The target is a thioredoxin domain-containing protein from Aquificaceae, and the chain shown may be only one domain of it.

Target sequence: MWEGFEELTDKDIYDRAISGDKPAVVIFIKPEDPENERWFSLFSRLQRLYGDKVNFFYMDTSKTTSYQDLGIFVFPTVLYFRDTMELDRHDYFPSEEEVERSIRRLLRL

The site considered here mixes greasy and charged surface. Y14 and I18 sit on a helix, as do Q68, D69 and L70. F81, M85, E86 and R89 lie on strands, along with K30. Loops supply T65, G71, F73, V74, T84 and D91. A binder therefore meets aromatic and aliphatic side chains with acidic and basic groups close by.

The binder is a nanobody, a single antibody domain that usually reaches its target through three loops, CDR1, CDR2 and CDR3. Residues are numbered sequentially along each chain as shown.

Starting binder: QVQLVESGGRLVQTGGSLRLSCAASGDVSSIDLLGWFRQAPGKEREFVAAIRWNGDRTYYADSVAGRFTISRDNAKNTVALQMNSLKPEDTAIYYCAAKPADGYEIFFAYWGQGTQVTVSS

Computed backbone of the complex, before any changes:
């Protein structure tokens, strides 16, 4: 389902997303959640527009625990990282305008 | 910059109730989430419950939903965990933890020393 998105594990979320070389969008999911399809559809559109400047990831929370330390308790949830900072999050299904606004913050636009 | 002190842990019988308290001091205006984690001997620490410091939104692990209630008293800078219908599986050290709103502190960064809860059969 998450074509074009890289899967994160507990071992690599810090180095690849939080402190990565580009800003990152990370979607935290439960497998088999019907909501995943519309979240993927939305974020795929943004990945096509911004994927050369922003890395797009997902984390399967049935296989990981590190999301708990990030204060993520509702799924799906998306977090926006730049330079070890969380600049934004959505723990509800955001509008495309809201997502693009958060991505523009990551890019200092 | 935030200090957390838990209290209220003790021995209780199965089916009993217990209220834990966590007092926050220091730069408390910077807290985004305050919550409870627990660790049983030989097990990994696990999430229990959390509350938004500046709102009423609450979160619970599935294992405690319906039995535990988290609440906040901003006048005293405290968070409480009301634990009902306690089971032996709830036996653990309970830690209060805070996640700041500051983007540089992206994790639950502040932790108390823990308070022991023991549920006997």

Structures and outcomes alike were computed, not measured: each effect came from comparing how a structure prediction model rated the interface with and without the change. In every round, substitutions were placed in the best design so far, called the parent. A favorable result made a new parent; otherwise the old one stayed.

### Round 1: Y104S

Y104 sat in the middle of CDR3, the longest of the three loops. The model gave no trustworthy placement for the starting binder, so what this tyrosine touched could not be said. The substitution exchanged a large aromatic side chain for a very small polar one.

It seems that Y104S, when placed in the parent, was favorable to binding, as far as the prediction goes. The variant became the new parent. In its modelled pose, S104 rested against the target's M85. A likely reason is size: a small side chain may let the loop come close where a bulky one would not.

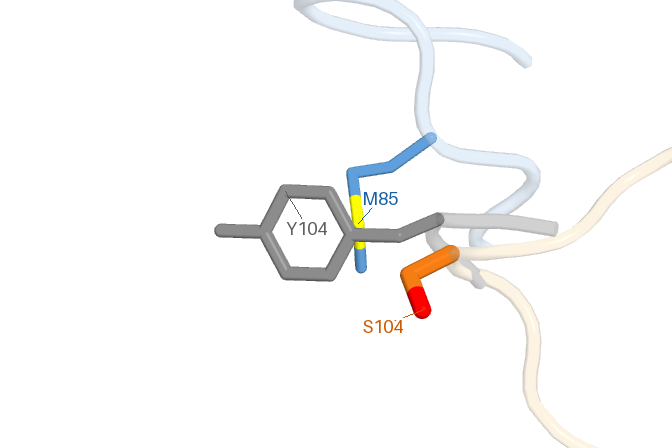
Close-up of Y104S, with the old side chain in gray, the new one in orange and the target's M85 in blue. The close-ups each come from a single predicted structure, whose polar contacts are dashed; the discussion ignores those that don't recur across predictions.

### Round 2: I106T + F107W

Both residues lay in CDR3 and both were buried against the target. I106 touched I18, L70, F81, M85 and E86, while F107 touched D69 and L70. I106T made the first side chain smaller and more polar; F107W kept an aromatic ring but enlarged it.

If the binder takes on I106T + F107W, its engagement with the target will likely be impaired. The parent was kept. The model no longer settled on a dependable pose, so no new contacts could be read. Threonine's polarity may have suited the greasy surroundings of I106 poorly, and tryptophan may have been too large, but the round could not separate the two.

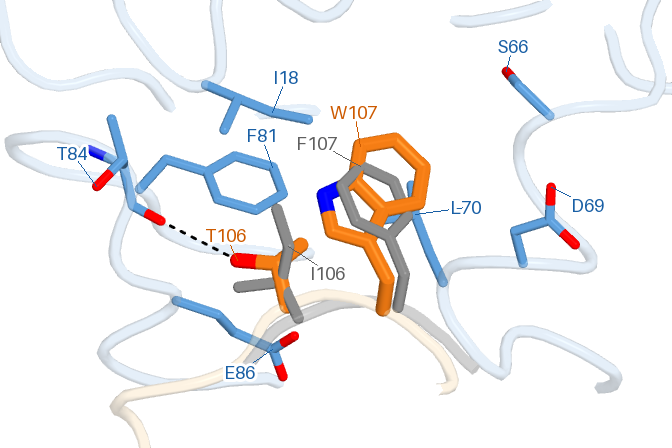
Close-up of I106T and F107W, with the target's I18, L70, F81 and E86 among the residues drawn.

### Round 3: S104D

This round returned to position 104, where the parent's serine lay against M85. S104D added a negative charge to a side chain that remained fairly small.

S104D, when placed in the parent, was predicted to shift binding to the target unfavorably. The parent stayed as it was. The variant had no reliable pose, and so no contacts to compare. The likely problem was charge: an acidic group gains little from a nonpolar neighbor such as M85.

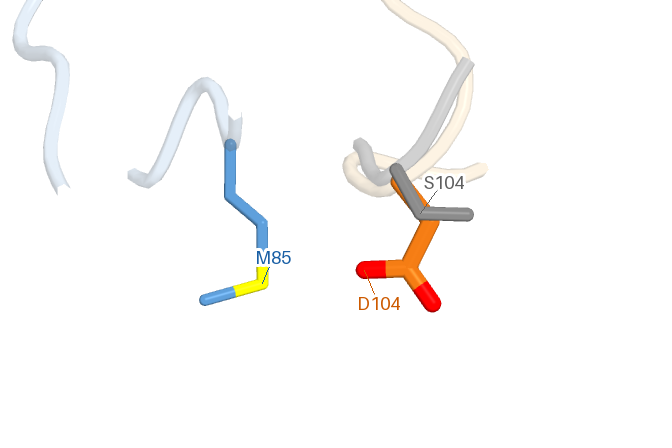
Close-up of S104D beside the target's M85.

### Round 4: P100L + I106P

P100, near the start of CDR3, had no lasting contact with the target. I106 still had its broad contact with I18, L70, F81, M85 and E86. One substitution removed a proline from the loop and the other put one in, further along.

Now, when it came to P100L + I106P, predicted binding to the target got better, and the pair was carried forward. L100 still made no steady contact. P106 touched only L70 and F81, fewer residues than the isoleucine had, while the neighboring F107 gained contact with Y14. These contacts do not clearly explain the gain, and the pair was not split, so neither substitution can be credited.

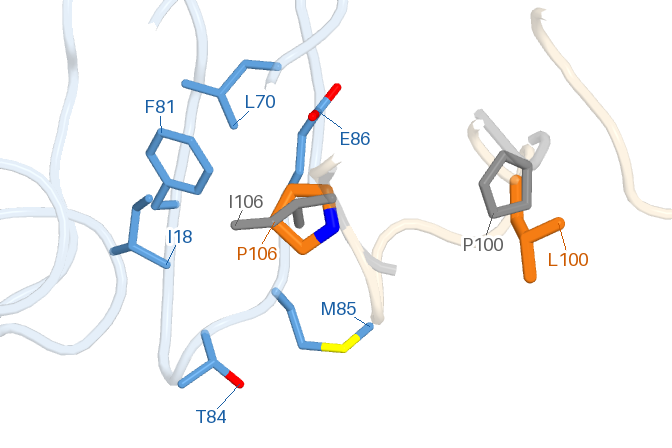
Close-up of P100L and I106P, with the target's L70, F81, M85 and E86 among the residues drawn.

### Round 5: G103P + P106V

In the parent, the backbone of G103 shared a hydrogen bond with the backbone of the target's E86. P106 touched L70 and F81. G103P replaced the most flexible residue with the most rigid, and P106V put a branched aliphatic side chain where a proline had been.

When introduced into this binder, G103P + P106V improved binding to the target, according to the prediction. Both became part of the parent. P103 kept the backbone hydrogen bond with E86 and added contact with M85. V106 reached L70, F81, M85 and E86. The wider nonpolar contact probably helped, though the two changes were made together.

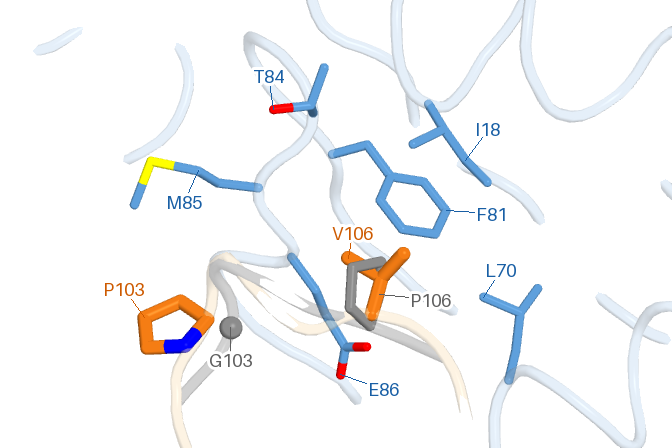
Close-up of G103P and P106V, with the target's L70, F81, M85 and E86 among the residues drawn.

### Round 6: V28T + A101K

V28 belonged to CDR1 and A101 to CDR3. Neither had a steady contact with the target. V28T swapped a nonpolar side chain for a polar one of similar size, and A101K brought in a long, positively charged one.

V28T + A101K on the binder: predicted binding about flat vs. the parent. Neither was carried forward. T28 and K101 also found no steady contact, which fits the small effect.

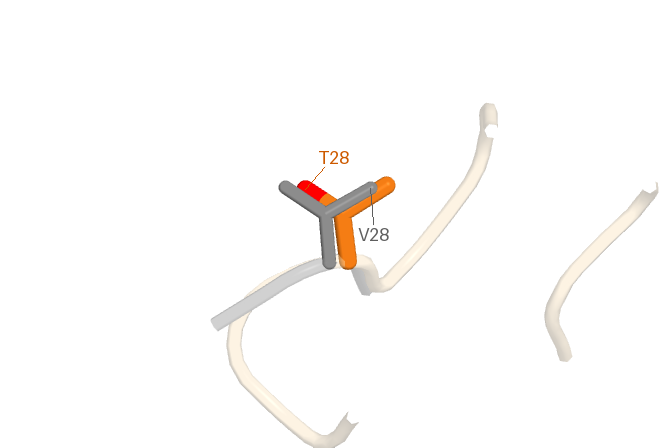
Close-up of V28T, with no target residue near enough to be drawn.

### Round 7: A101K

Here the lysine was tried by itself. A101 still pointed at nothing on the target.

It seems that A101K, when placed in the parent, was roughly inconsequential for binding, by the model's estimate. The parent kept its alanine. K101 made no steady contact either, so its charge probably had no close partner on the target.

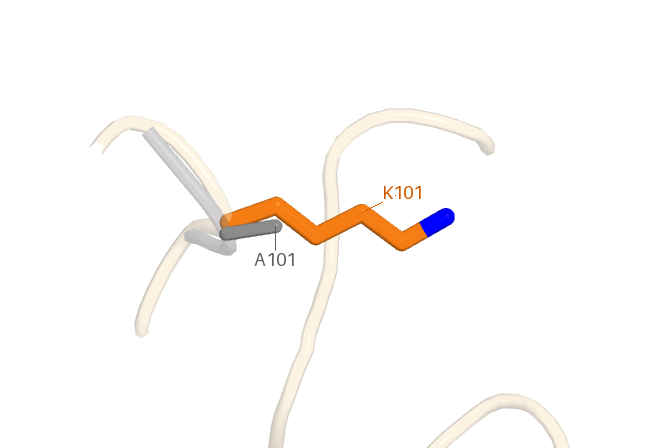
Close-up of A101K, with no target residue near enough to be drawn.

### Round 8: L33Y + V106P

L33, in CDR1, was only just within reach of G71 and F73. V106, in CDR3, lay against L70, F81, M85 and E86. L33Y offered a larger aromatic side chain to the F73 area, while V106P brought back the proline of an earlier parent.

If the binder takes on L33Y + V106P, its engagement with the target will likely be impaired. The parent was unchanged. Y33 did make firmer contact with F73, but P106 kept only L70 and F81. The binder's R52 also moved away from the target's R89, a like charge it had been near. The lost nonpolar contact at 106 may have outweighed the rest, though this round alone could not show it.

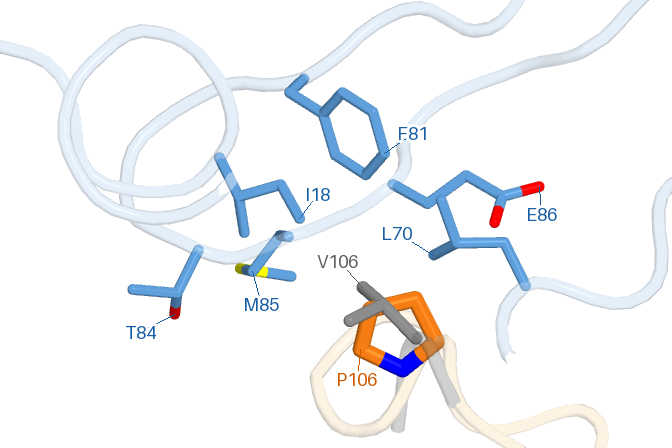
Close-up of V106P, with the target's L70, F81, M85 and E86 among the residues drawn.

### Round 9: S104Y + V106N

S104 was lightly in contact with T84 and M85, and V106 had its usual four neighbors, L70, F81, M85 and E86. S104Y restored the starting binder's tyrosine. V106N replaced an aliphatic side chain with a polar one able to form hydrogen bonds.

S104Y + V106N, when placed in the parent, shifted predicted binding to the target strongly in the unfavorable direction. Neither was kept. Y104 touched M85, and N106 formed a hydrogen bond with E86 but lost L70, F81 and M85. F107, itself unchanged, let go of Y14 and I18. One polar bond probably did not repay that much lost nonpolar contact.

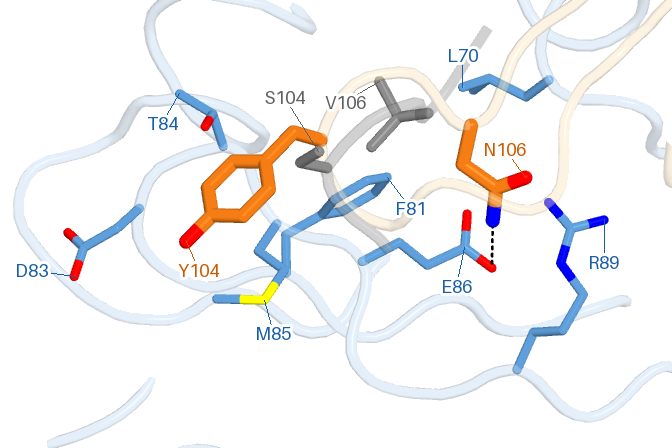
Close-up of S104Y and V106N, with the target's L70, F81, M85 and E86 among the residues drawn.

### Round 10: V28T

The CDR1 substitution from round 6 was now tested alone. V28 had no steady contact with the target.

Now, when it came to V28T, predicted binding to the target stayed about where it was, and the valine remained. T28 had no steady contact either, so polarity here probably mattered little to the interface.

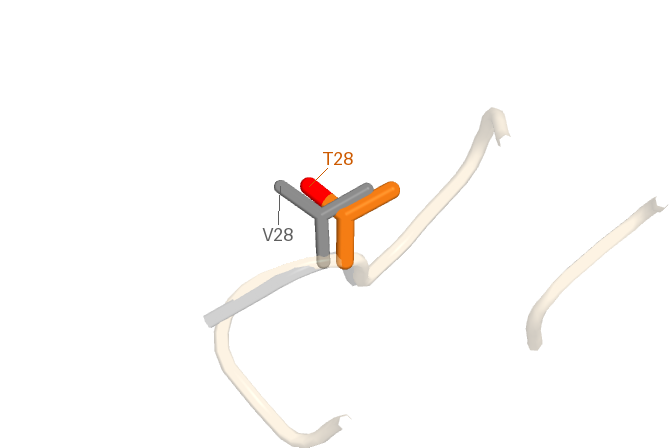
Close-up of V28T, with no target residue near enough to be drawn.

### Round 11: L34I

L34 was next to L33 in CDR1 but made no steady contact of its own. L34I merely rearranged the same atoms into a branched shape.

When introduced into this binder, L34I had next to no effect on predicted binding to the target. The parent kept its leucine. I34 was equally out of contact, and the two side chains match in size and greasiness.

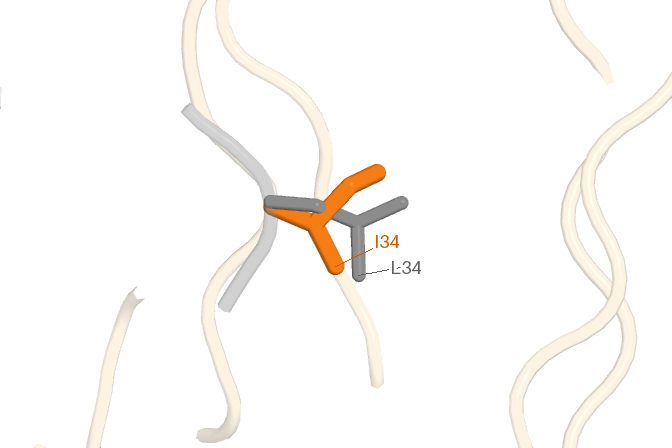
Close-up of L34I, with no target residue near enough to be drawn.

### Round 12: G55D + A101K + A109S

G55 was in CDR2, and A101 and A109 were in CDR3. None had a steady contact with the target. The set added a negative charge, a positive charge and a small polar group.

G55D + A101K + A109S on the binder: predicted binding up vs. the parent. All three were carried forward. Yet D55, K101 and S109 made no steady contacts, so the interface does not explain the gain. A101K had been about neutral alone in an earlier parent, which leaves G55D, A109S or the combination as possible sources.

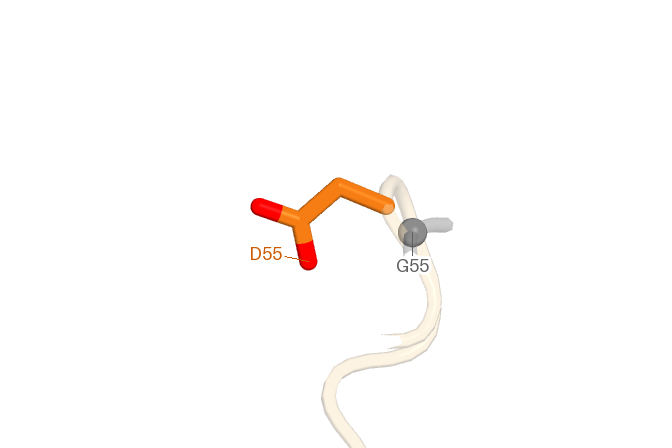
Close-up of G55D, with no target residue near enough to be drawn.

### Round 13: Y59F + F107V + F108H

These three sat at the heart of the parent's interface. Y59, in CDR2, touched F73 and V74. F107 touched Y14, I18, D69 and L70. F108 touched D69, G71 and F73, and its backbone was hydrogen-bonded to that of D69. Y59F removed only a hydroxyl, F107V removed a ring, and F108H exchanged a greasy ring for a more polar one.

It seems that Y59F + F107V + F108H, when placed in the parent, was highly unfavorable to binding in the model's view. The parent stood. No dependable pose remained. Loss of nonpolar aromatic surface is a plausible cause, but the blame cannot be divided.

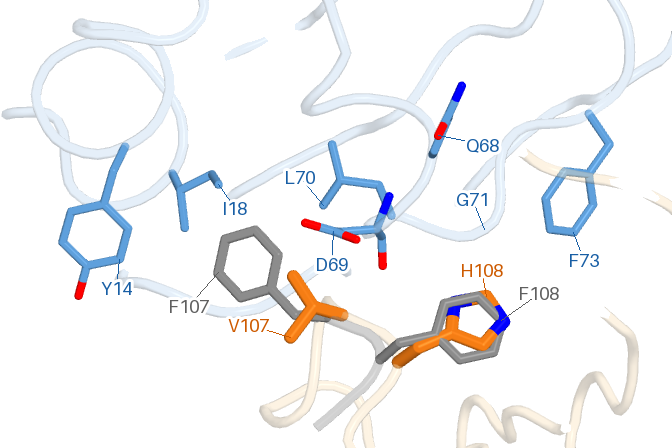
Close-up of F107V and F108H, with the target's Y14, I18, D69, L70 and F73 among the residues drawn.

### Round 14: Y59Q + F107V

Y59 again started out against F73 and V74, and F107 against Y14, I18, D69 and L70. This time F108 was left alone, and Y59 became a polar, flexible glutamine.

If the binder takes on Y59Q + F107V, its engagement with the target will likely be severely impaired. Neither was adopted. Q59 kept F73 but not V74, and V107 kept only D69. L33 gained contact with G71, while K99 lost its salt bridge with E86. Valine was probably too small to fill the space of the phenylalanine ring.

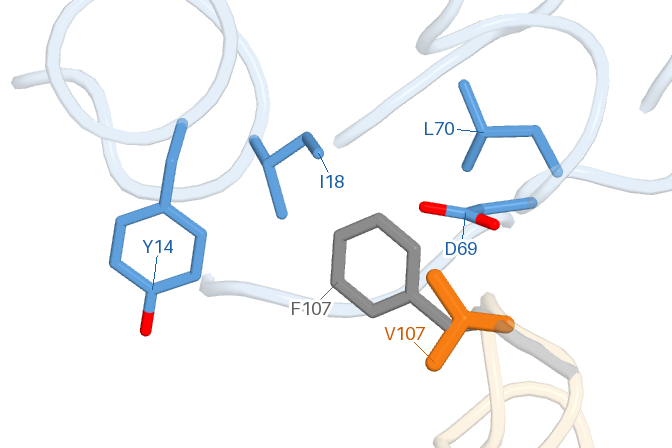
Close-up of F107V, with the target's Y14, I18, D69 and L70.

### Round 15: V106P

This was the proline of round 8 without its companion. V106 now touched I18 as well as L70, F81, M85 and E86.

V106P, when placed in the parent, was predicted to shift binding to the target unfavorably. Valine stayed. P106 held on to L70 and F81 only, and the salt bridge between the binder's K99 and the target's E86 was lost. Reduced nonpolar contact is the likely reason, and here no second substitution clouded the comparison.

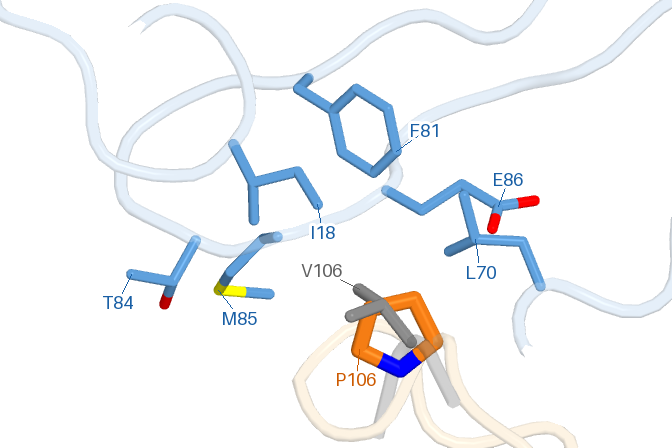
Close-up of V106P, with the target's I18, L70, F81, M85 and E86 among the residues drawn.

### Round 16: Y59L + F108T

Y59 touched F73 and V74. F108 touched D69, G71 and F73, and shared its backbone hydrogen bond with D69. Y59L kept a greasy side chain without the ring; F108T put in a small, more polar one.

Now, when it came to Y59L + F108T, predicted binding to the target got much worse, and the parent was retained. The model offered no reliable pose. Both changes removed an aromatic ring near F73, which may be why, though their shares are unknown.

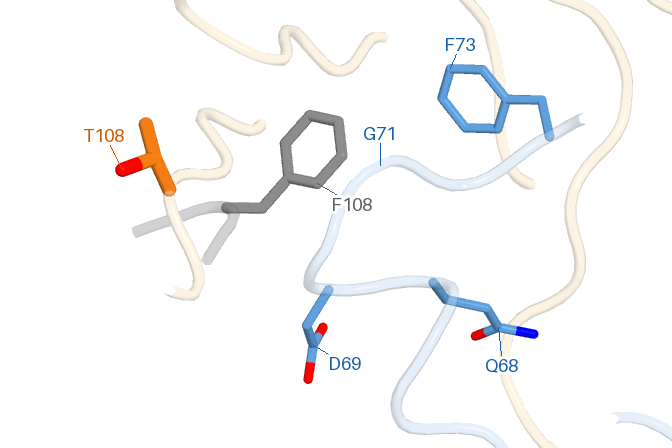
Close-up of F108T, with the target's Q68, D69, G71 and F73.

### Round 17: K99I + P103N + F108H

All three were in CDR3. K99 touched L70 and formed a salt bridge with E86, though it also lay near the like-charged R89. P103 shared a backbone hydrogen bond with E86, and F108 had its contacts with D69, G71 and F73. K99I removed a positive charge, P103N replaced a rigid residue with a polar one, and F108H repeated a change from round 13.

When introduced into this binder, K99I + P103N + F108H greatly impaired predicted binding to the target. None was kept. With no reliable pose, the new contacts are unknown. Isoleucine cannot form a salt bridge with E86, which may be part of the loss.

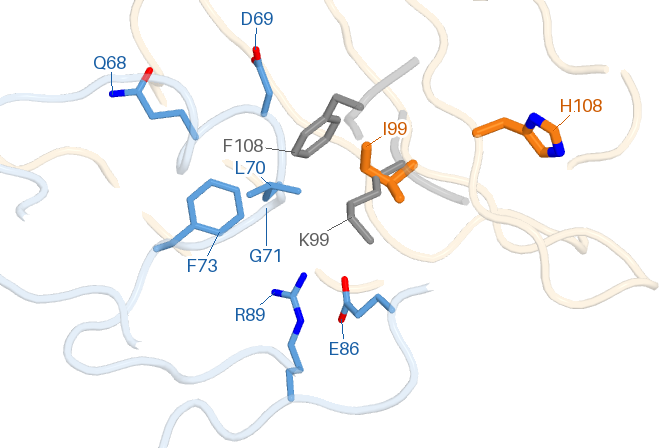
Close-up of K99I and F108H, with the variant laid onto the earlier design's pose and the target's D69, L70, F73, E86 and R89 among the residues drawn.

### The best design

The parent set in round 12 was the best overall, and it was predicted to be far better than the starting binder. It differs from the start by G55D, P100L, A101K, G103P, Y104S, I106V and A109S.

Final binder: QVQLVESGGRLVQTGGSLRLSCAASGDVSSIDLLGWFRQAPGKEREFVAAIRWNDDRTYYADSVAGRFTISRDNAKNTVALQMNSLKPEDTAIYYCAAKLKDPSEVFFSYWGQGTQVTVSS

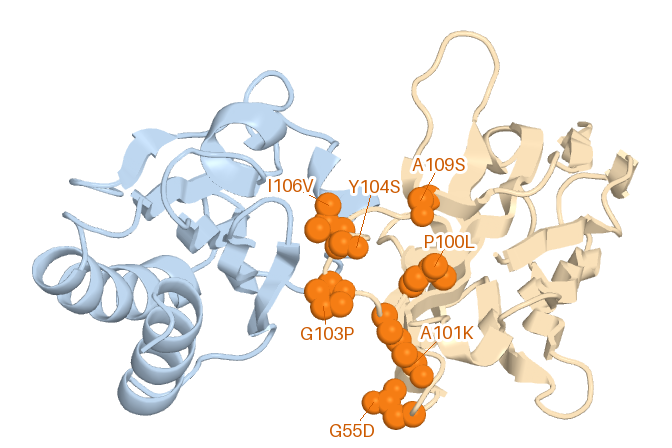
The whole final complex, with the target in pale blue, the binder in pale orange and the side chains that differ from the start as orange spheres.

### What this target wants from a binder

The predictions favor a CDR3 that lays nonpolar side chains over the target's greasy patch. Position 106 gave the clearest lesson. Valine spanned I18, L70, F81, M85 and E86, and changing it to proline alone was unfavorable. Asparagine and threonine fared poorly there too, though each came with another change. Valine and isoleucine were never compared directly.

Phenylalanine looks well suited to positions 107 and 108, facing Y14, I18, D69 and L70 in the first case and D69, G71 and F73 in the second. Every replacement tried at either was unfavorable, but always in company. The same caution covers Y59, which lies against F73 and V74.

At position 104, close to M85, a small uncharged serine was favored over tyrosine in the starting binder and over aspartate later. At 103, proline is compatible with the backbone hydrogen bond to E86, though its own contribution was not isolated.

Charge should be matched to the target. In the final model, K99 pairs with E86, R45 with D69 and R57 with D91. Only K99 was altered, and only alongside other changes, so these pairs are sensible to keep but not proven essential. R52 lies near the like-charged R89, a possible weak point that was never tested directly.

Away from the interface, V28T, L34I and A101K did almost nothing alone, yet G55D + A101K + A109S together helped for reasons the contacts do not reveal. The predictions therefore favor keeping the greasy and aromatic core, avoiding polar or undersized replacements within it, and testing combined changes one at a time before crediting any of them.